The target was a bacterial DUF4439 domain-containing protein, possibly a single domain of a longer chain. Its binding site lay toward the C-terminal end of the sequence, on a helical surface and the adjoining loops.

Target sequence: MTGTDALQTTLAAEHAAVWIYGVLGGQTSQSSQPALYDAVTTAYVTHRSRRDQLVRWVRDADEVPVAAEVAYELPNAARTPAELKAIGLQVEQRCAAAYADLVGRTTEDERAWGVNALVESAVRQLDFDGDPTDLPGIDA

The starting design was a three-helix minibinder of 82 residues: SILKREYKILEKLKDRPEWVEFPLTAAVRVQILLNKMAKENKDKDLKEKADEMAEELKEQIKKYKSKLPPEVVIELLKKLEN

Co-folded model of the target and the binder:
């Protein structure tokens, strides 16, 4: 096992996050829900940046980056602010789990980057009504 | 250090308004998770990174001490000693 498997698994998680936050952006009203809109659009930019970094590392290892799926399932109708927050929370919990796995399976720069991403996803859960006393997506 | 030059999320904790407590609480829980993973996997590199993160979080908690309830400061610092 050469180490790119951890990057590819994490990249697959970020593909889902980018797609899902794209949906949330279209469903979130800046005029009606400005704080939620800011949280969703900031998260979207963050996840695109993480996806791009993972693609670069996979390509630097002479591997073909895994492709995004055509679409992803949502846990609800993505209609109300509460539903949108629940989706954002689920995405960040799944990303936190993916980065905890990446941290466990990498070292040095990839690990350091993964730790920062893990902390960021844990803190971002608070934007979506996450409980700061809960663990960030591991074993949950 | 793993977090000194690259920890955007800790800088975001600095920029949060009066709710510095909740982002710091979440970051401390991540540190606890990393410390547990390092011990379970006997991973010395991860242990070093978790210890470094703990020291950086202690600095942030002390820096923002005036914005936190005293009991929260004590609790968070205590958690970082484990």
């Amino acid at each position: 096992m050469t180490g790119t498997d951890a990057l590819q698994t994490t990249l697959a998680a970020e593909h889902a996050a980018v797609w899902i936050y794209g949906v949330l952006g279209g469903q979130t009203s800046q005029s009606s829900q400005p704080a939620l809109y800011d949280a969703v659009t900031t998260a979207y930019v963050t996840h695109r940046s993480r996806r791009d970094q993972l693609v670069r590392w996979v390509r630097d290892a002479d591997e073909v980056p895994v492709a995004a799926e055509v679409a992803y399932e949502l846990p609800n109708a993505a209609r109300t602010p509460a539903e949108l927050k629940a989706i954002g929370l689920q995405v960040e919990q799944r990303c936190a789990a993916a980065y905890a796995d990446l941290v466990g399976r990498t070292t040095e720069d990839e690990r350091a980057w993964g730790v920062n991403a893990l902390v960021e996803s844990a803190v971002r859960q608070l934007d979506f009504d996450g409980d700061p006393t809960d663990l960030p997506g591991i074993d949950a | 250090s793993i977090l000194k030059r690259e920890y955007k999320i800790l800088e975001k904790l600095k920029d949060r308004p009066e709710w510095v407590e909740f982002p710091l609480t979440a970051a401390v829980r991540v540190q606890i998770l990393l410390n547990k993973m390092a011990k379970e996997n006997k991973d010395k590199d991860l242990k070093e990174k978790a210890d470094e993160m703990a020291e950086e979080l202690k600095e942030q908690i002390k820096k923002y001490k005036s914005k936190l309830p005293p009991e929260v400061v004590i609790e968070l610092l205590k958690k970082l000693e484990n």

The binder's second helix lay across a hydrophobic strip formed by the target's Val115, Leu118, Val119 and Leu126, and met the loop carrying Pro132, Thr133, Leu135 and Ile138. Its third helix and the preceding loop gathered around the target's Arg111. Throughout, residues numbered up to 82 are the binder's, and higher numbers are the target's. Each design was compared with the incumbent, the best one so far. However believable they look, all the structures and outcomes here were computed rather than measured.

Y7K+A26G ranked about level with the start. Position 7 had no lasting contact as tyrosine or lysine, and Gly26, like the alanine before it, only grazed the target near Ala122 and Val123. Contacts from Ile2, Pro23 and Arg29 lapsed at no evident cost, and the start remained the incumbent.

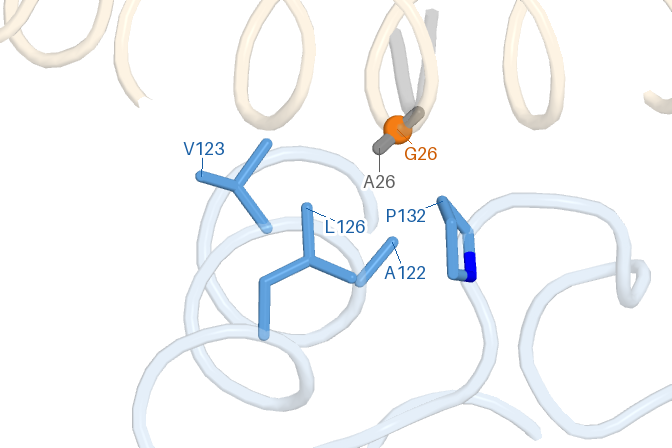
A26G beside the target's Ala122, Val123, Leu126 and Pro132, with the old side chain gray, the new one orange and target residues blue. Only one of the repeated predictions is pictured each time, with dashes for its possible hydrogen bonds; the text counts only contacts that most of the models share.

L3V+I9A+M37R was strongly disfavored by the calculation. Leu3 had brushed the target's Asn116, Ile9 had held no steady contact, and Met37 had just reached Ala100, Val103 and Gly104. A charged arginine may have suited that nonpolar patch poorly, but the binder could not be placed reliably, leaving the cause open.

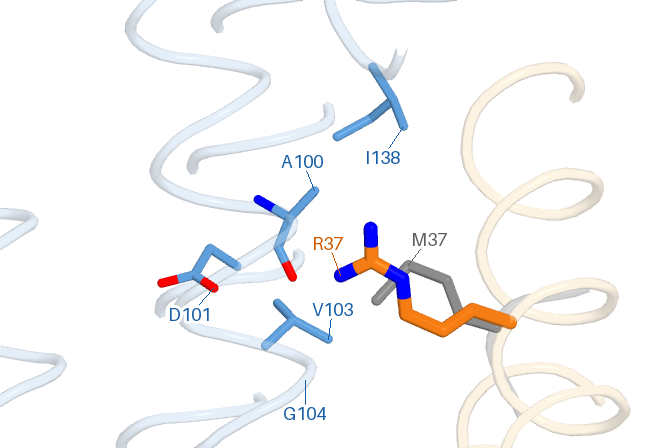
M37R laid onto the earlier pose, near the target's Ala100, Val103 and Gly104.

K12Q+R29S+L34S ranked far lower, again with no trustworthy binding position. Lys12 had made no steady contact, but Arg29 had hydrogen-bonded to the backbone of the target's Thr133 and leaned on Leu135, while Leu34 had covered Val115. Small, polar serines probably could supply neither the reach nor the hydrophobic surface.

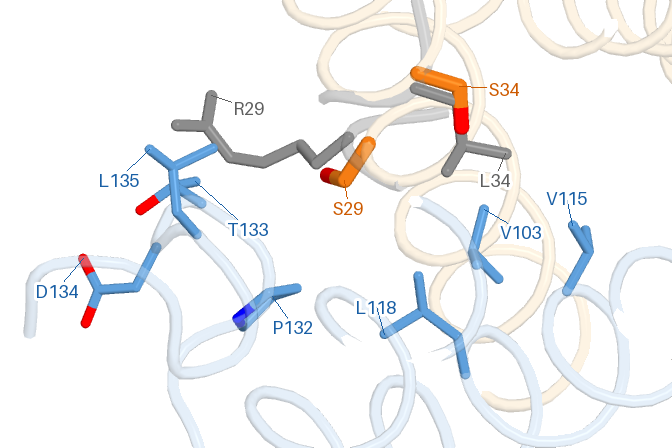
R29S and L34S laid onto the earlier pose, near the target's Val115, Thr133 and Leu135.

P23A+D45E ranked higher and became the incumbent. Pro23 had rested on the target's Leu126, whereas Ala23 met Val123. Glu45 kept the aspartate's salt bridge to Arg111 and, being a carbon longer, also reached Thr107 and hydrogen-bonded to the backbone of Glu108, despite that residue's like charge. Either the added reach or the removal of a proline from a helix could have helped.

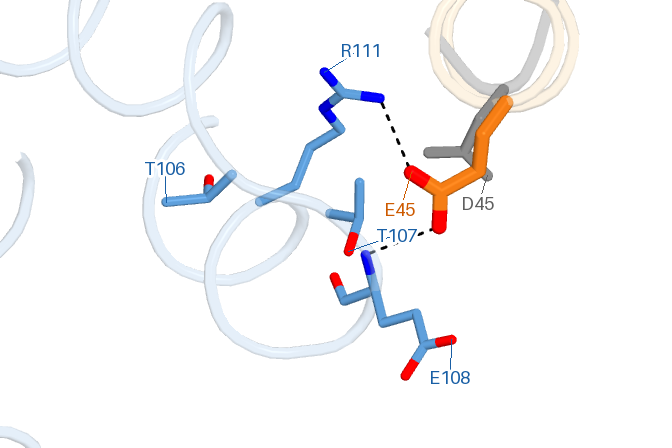
D45E with the target's Thr107, Glu108 and Arg111.

W19A was strongly favored by the calculation and was carried forward. Trp19 had pressed against the target's Leu126, which alanine hardly reached. Elsewhere, Ile9 gained contact with Val123, and Arg29 with Thr133. The bulky ring may have kept the rest of the binder from settling, so that its contact cost more than it gave.

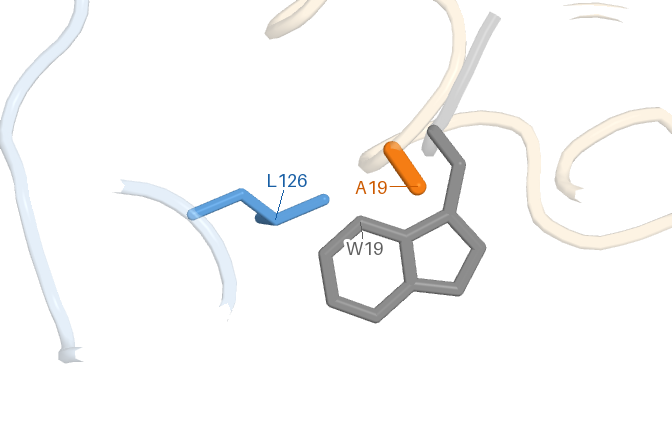
W19A next to the target's Leu126.

R5Y+F22I+L46Q ranked far below the incumbent, and the binder shifted. Phe22 had spanned the target's helix and loop; isoleucine kept Val123, Leu126 and Pro132 but lost Gln125, Gly130 and Asp131. Position 5 gave up a backbone hydrogen bond to Asn116, and Gln46 only skimmed Arg111, where leucine had packed. Any of these losses could have mattered.

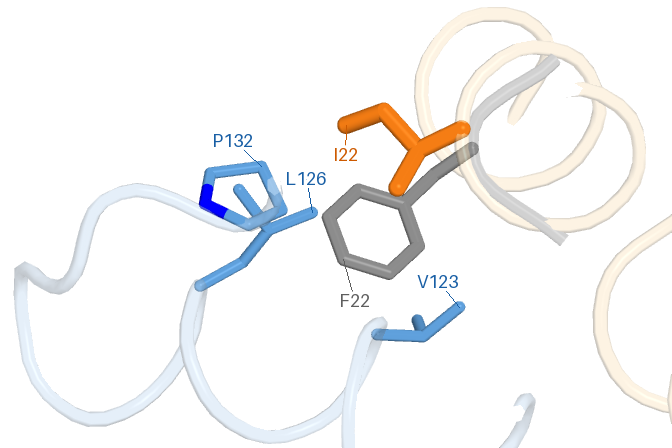
F22I with the target's Val123, Leu126 and Pro132, the old binder laid onto the new pose.

I2M+E6F+K49V was favored and took over as incumbent. Glu6 had lain against the target's Val119, and phenylalanine covered both Val119 and Val123, plausibly a better match for that greasy surface than a carboxylate. Met2 kept Val115 but lost Ala112 and a backbone hydrogen bond to Asn116, while Val49 largely withdrew from Arg111, perhaps easing repulsion between positive charges. The credit could not be divided among the replacements.

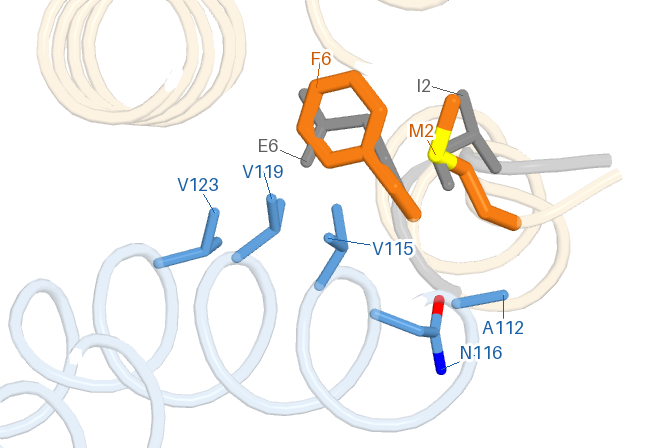
I2M and E6F along the target's Ala112, Val115, Asn116, Val119 and Val123.

A19M+T25Y+D43Q was heavily disfavored. Met19 put bulk back against the target's Leu126, and Tyr25 lost most of threonine's contact with Pro132. Gln43 exchanged the salt bridge to Arg111 for hydrogen bonds to that arginine and the Gly104 backbone. Both crowding and the missing charge were plausible causes.

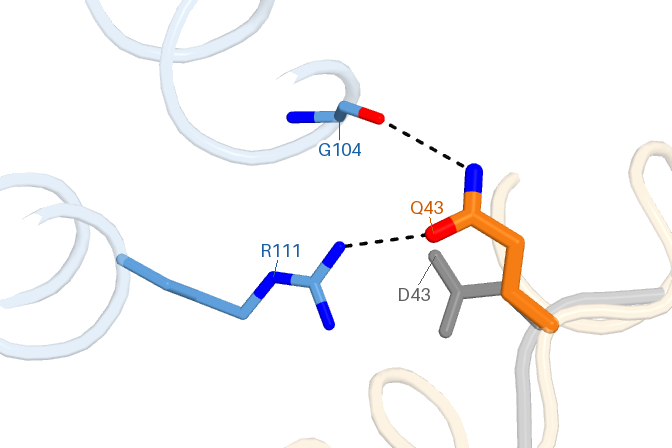
D43Q with the target's Gly104 and Arg111.

A23P+A26I+L46I ranked far lower. Pro23 added the target's Leu126, Ile26 spread from Ala122 onto Val123, Leu126, Pro132 and Leu135, and Ile46 stayed on Arg111. Meanwhile Phe22 lost Val123, Gln125 and Gly130, and Arg5 came near the positive Arg124. The new packing may have come at the phenylalanine's expense.

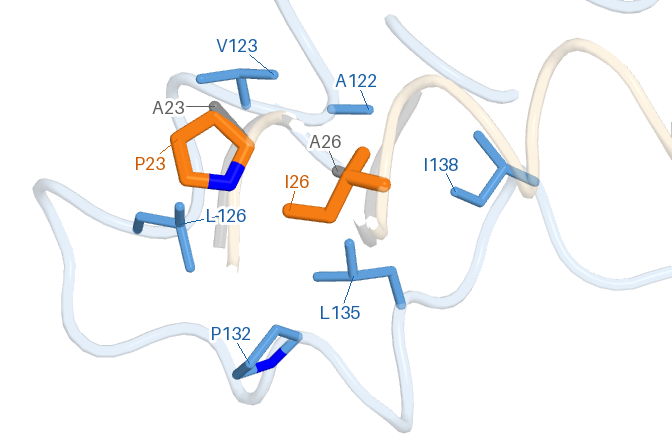
A26I and A23P among the target's Ala122, Val123, Leu126, Pro132 and Leu135.

The calculation disfavored D43Q+E45W. Gln43 hydrogen-bonded to the target's Gly104 backbone and Trp45 lay against Arg111, but the salt bridges to that arginine were gone, as was the hold on Thr107 and Glu108. Neutral contacts apparently did not make up for charge pairing.

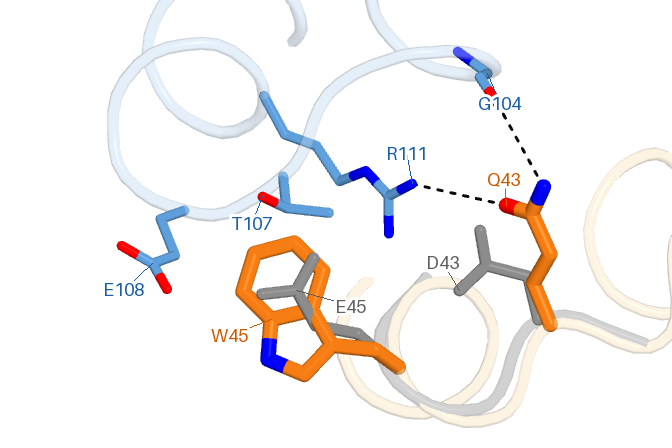
E45W and D43Q near the target's Gly104, Thr107, Glu108 and Arg111.

T25A+D43K ranked much lower, with the binder displaced. Ala25 no longer rested on the target's Pro132, and Lys43 found no stable partner. Putting a positive charge where an acid had paired with Arg111 probably turned attraction into repulsion, though the lost threonine may also have counted.

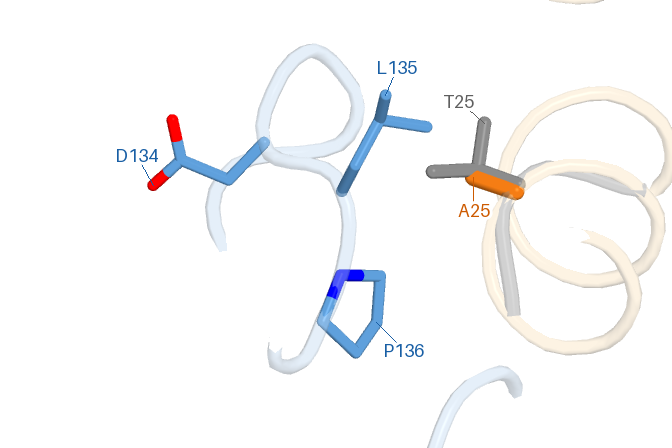
T25A near the target's Asp134, Leu135 and Pro136, the old binder laid onto the new pose.

M2L+V30K left the ranking essentially unchanged and was not kept. Leu2 held the target's Val115 and regained Ala112 and the backbone hydrogen bond to Asn116. Lys30 kept Leu118 and traded Val119 for Ala122, its long hydrocarbon stem perhaps standing in for valine.

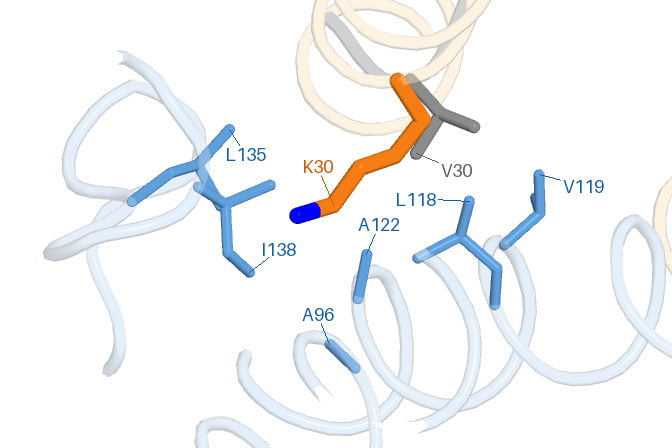
V30K beside the target's Leu118, Val119 and Ala122.

A26I alone ranked on a par with the incumbent. Isoleucine added the target's Val123 and Pro132 to alanine's contact with Ala122, while Arg29 let go of Leu135. The steep fall of A23P+A26I+L46I therefore seemed to stem from the other replacements or from the combination.

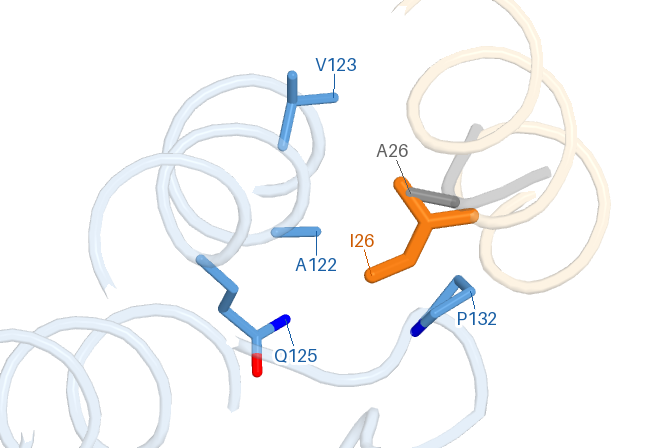
A26I with the target's Ala122, Val123, Gln125 and Pro132.

V49T was neither favored nor disfavored. Valine and threonine are similar in shape, and both only brushed the target's Arg111 and Val115, so a hydroxyl at this edge presumably changed little.

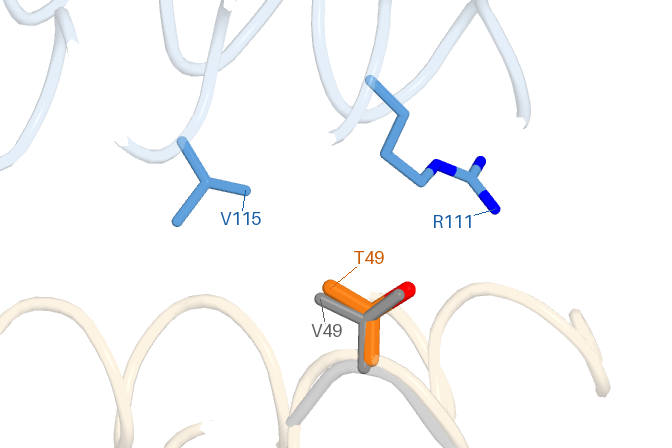
V49T near the target's Arg111 and Val115.

M2N+V30W+L46E was strongly disfavored and gave no dependable model of the complex. Met2 had covered the target's Val115, Val30 had sat on Leu118 and Val119, and Leu46 had lain along Arg111. Tryptophan may have been too large for its spot, or the polar replacements may have removed needed packing.

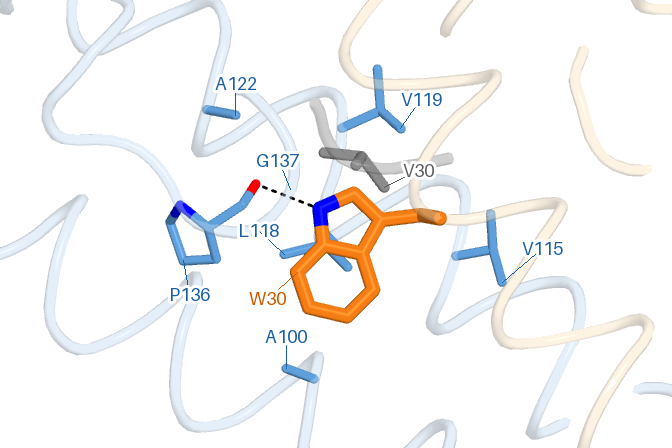
V30W among the target's Val115, Leu118, Val119 and Ala122.

R5E+A26V ranked about the same as the incumbent. Glu5 stayed against the target's Asn116 but lost arginine's salt bridge to Glu120. Val26 added Val123 and Pro132, and Arg29 paired with Asp139. Either the lost bridge was worth little or these gains offset it.

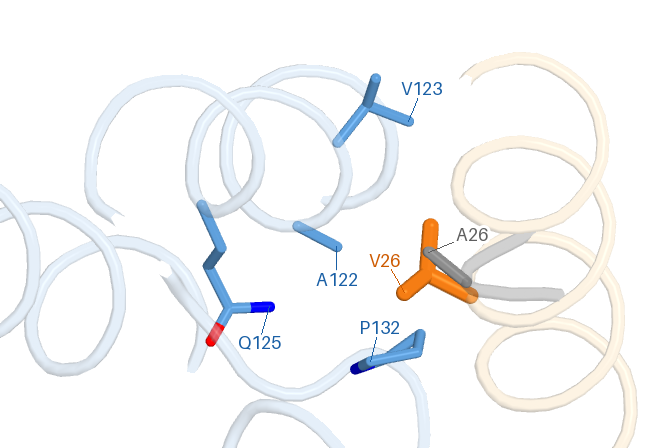
A26V with the target's Ala122, Val123, Gln125 and Pro132.

L3Q+L33F made no real difference to the ranking. Position 3 stayed at the fringe, near the target's Asn116. Phe33 kept leucine's contact with Ile138 and reached Ala100 and Leu118, but Phe6 slipped off Val123, possibly cancelling any benefit.

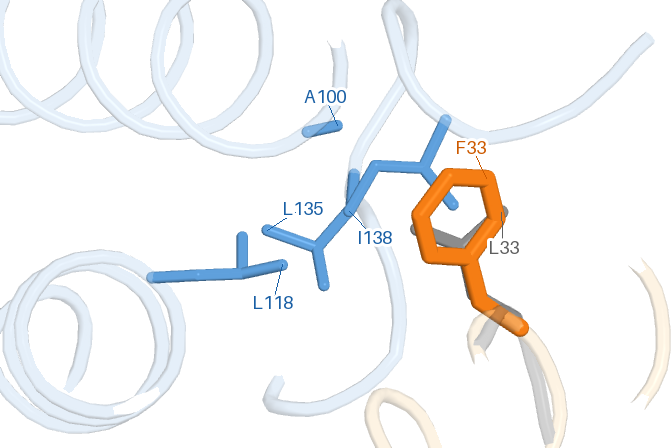
L33F beside the target's Ala100, Leu118, Leu135 and Ile138.

L3W+D43Y ranked lower. Trp3 gained packing against the target's Val115, while Tyr43 scarcely reached Arg111, and Arg5, Phe6 and Glu45 each lost some contact. As in the other designs without Asp43, the missing salt bridge was a likely contributor.

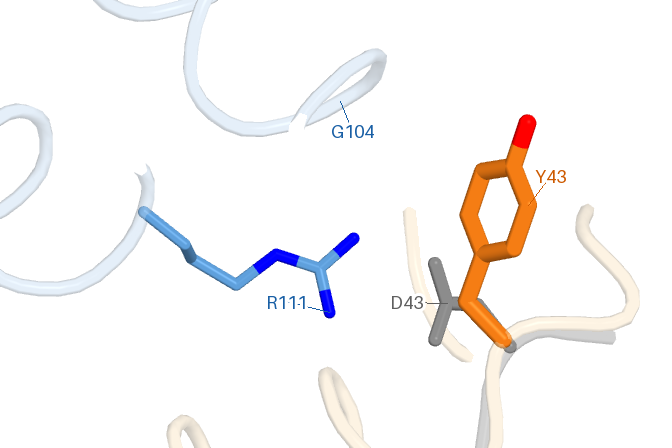
D43Y near the target's Gly104 and Arg111.

The best design overall combined I2M+E6F+W19A+P23A+D45E+K49V. It ranked far higher than the start, and its interface was predicted with confidence.

Final sequence: SMLKRFYKILEKLKDRPEAVEFALTAAVRVQILLNKMAKENKDKELKEVADEMAEELKEQIKKYKSKLPPEVVIELLKKLEN

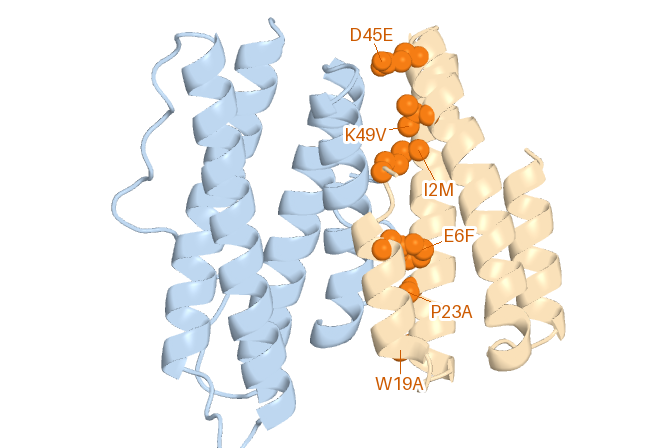
The final complex, with the target pale blue, the binder pale orange and the side chains that differ from the start as orange spheres.

For this target, the predictions favored hydrophobic packing along the central strip, with acids around Arg111. On the binder, that meant an aromatic Phe22 between the target's Leu126 and Pro132, Phe6 over Val119 and Val123, and nonpolar side chains at positions 2, 33 and 34 against Val115 and Ile138. Thr25 and Arg29 held the target's loop, the arginine through a hydrogen bond to the Thr133 backbone. Asp43 and Glu45 paired with Arg111, with Leu46 alongside. Most of these preferences were inferred from grouped replacements; the clearest isolated one was for small alanine over tryptophan at position 19.

Positions 26 and 49 tolerated modest changes, and designs with Lys30 or Phe33 held their rank. The predictions argued against bulk at position 19, loss of the acid at 43 and, less certainly, serines at 29 and 34, proline at 23 or tryptophan at 30. A larger side chain that touched more of the target was no guarantee of better predicted binding.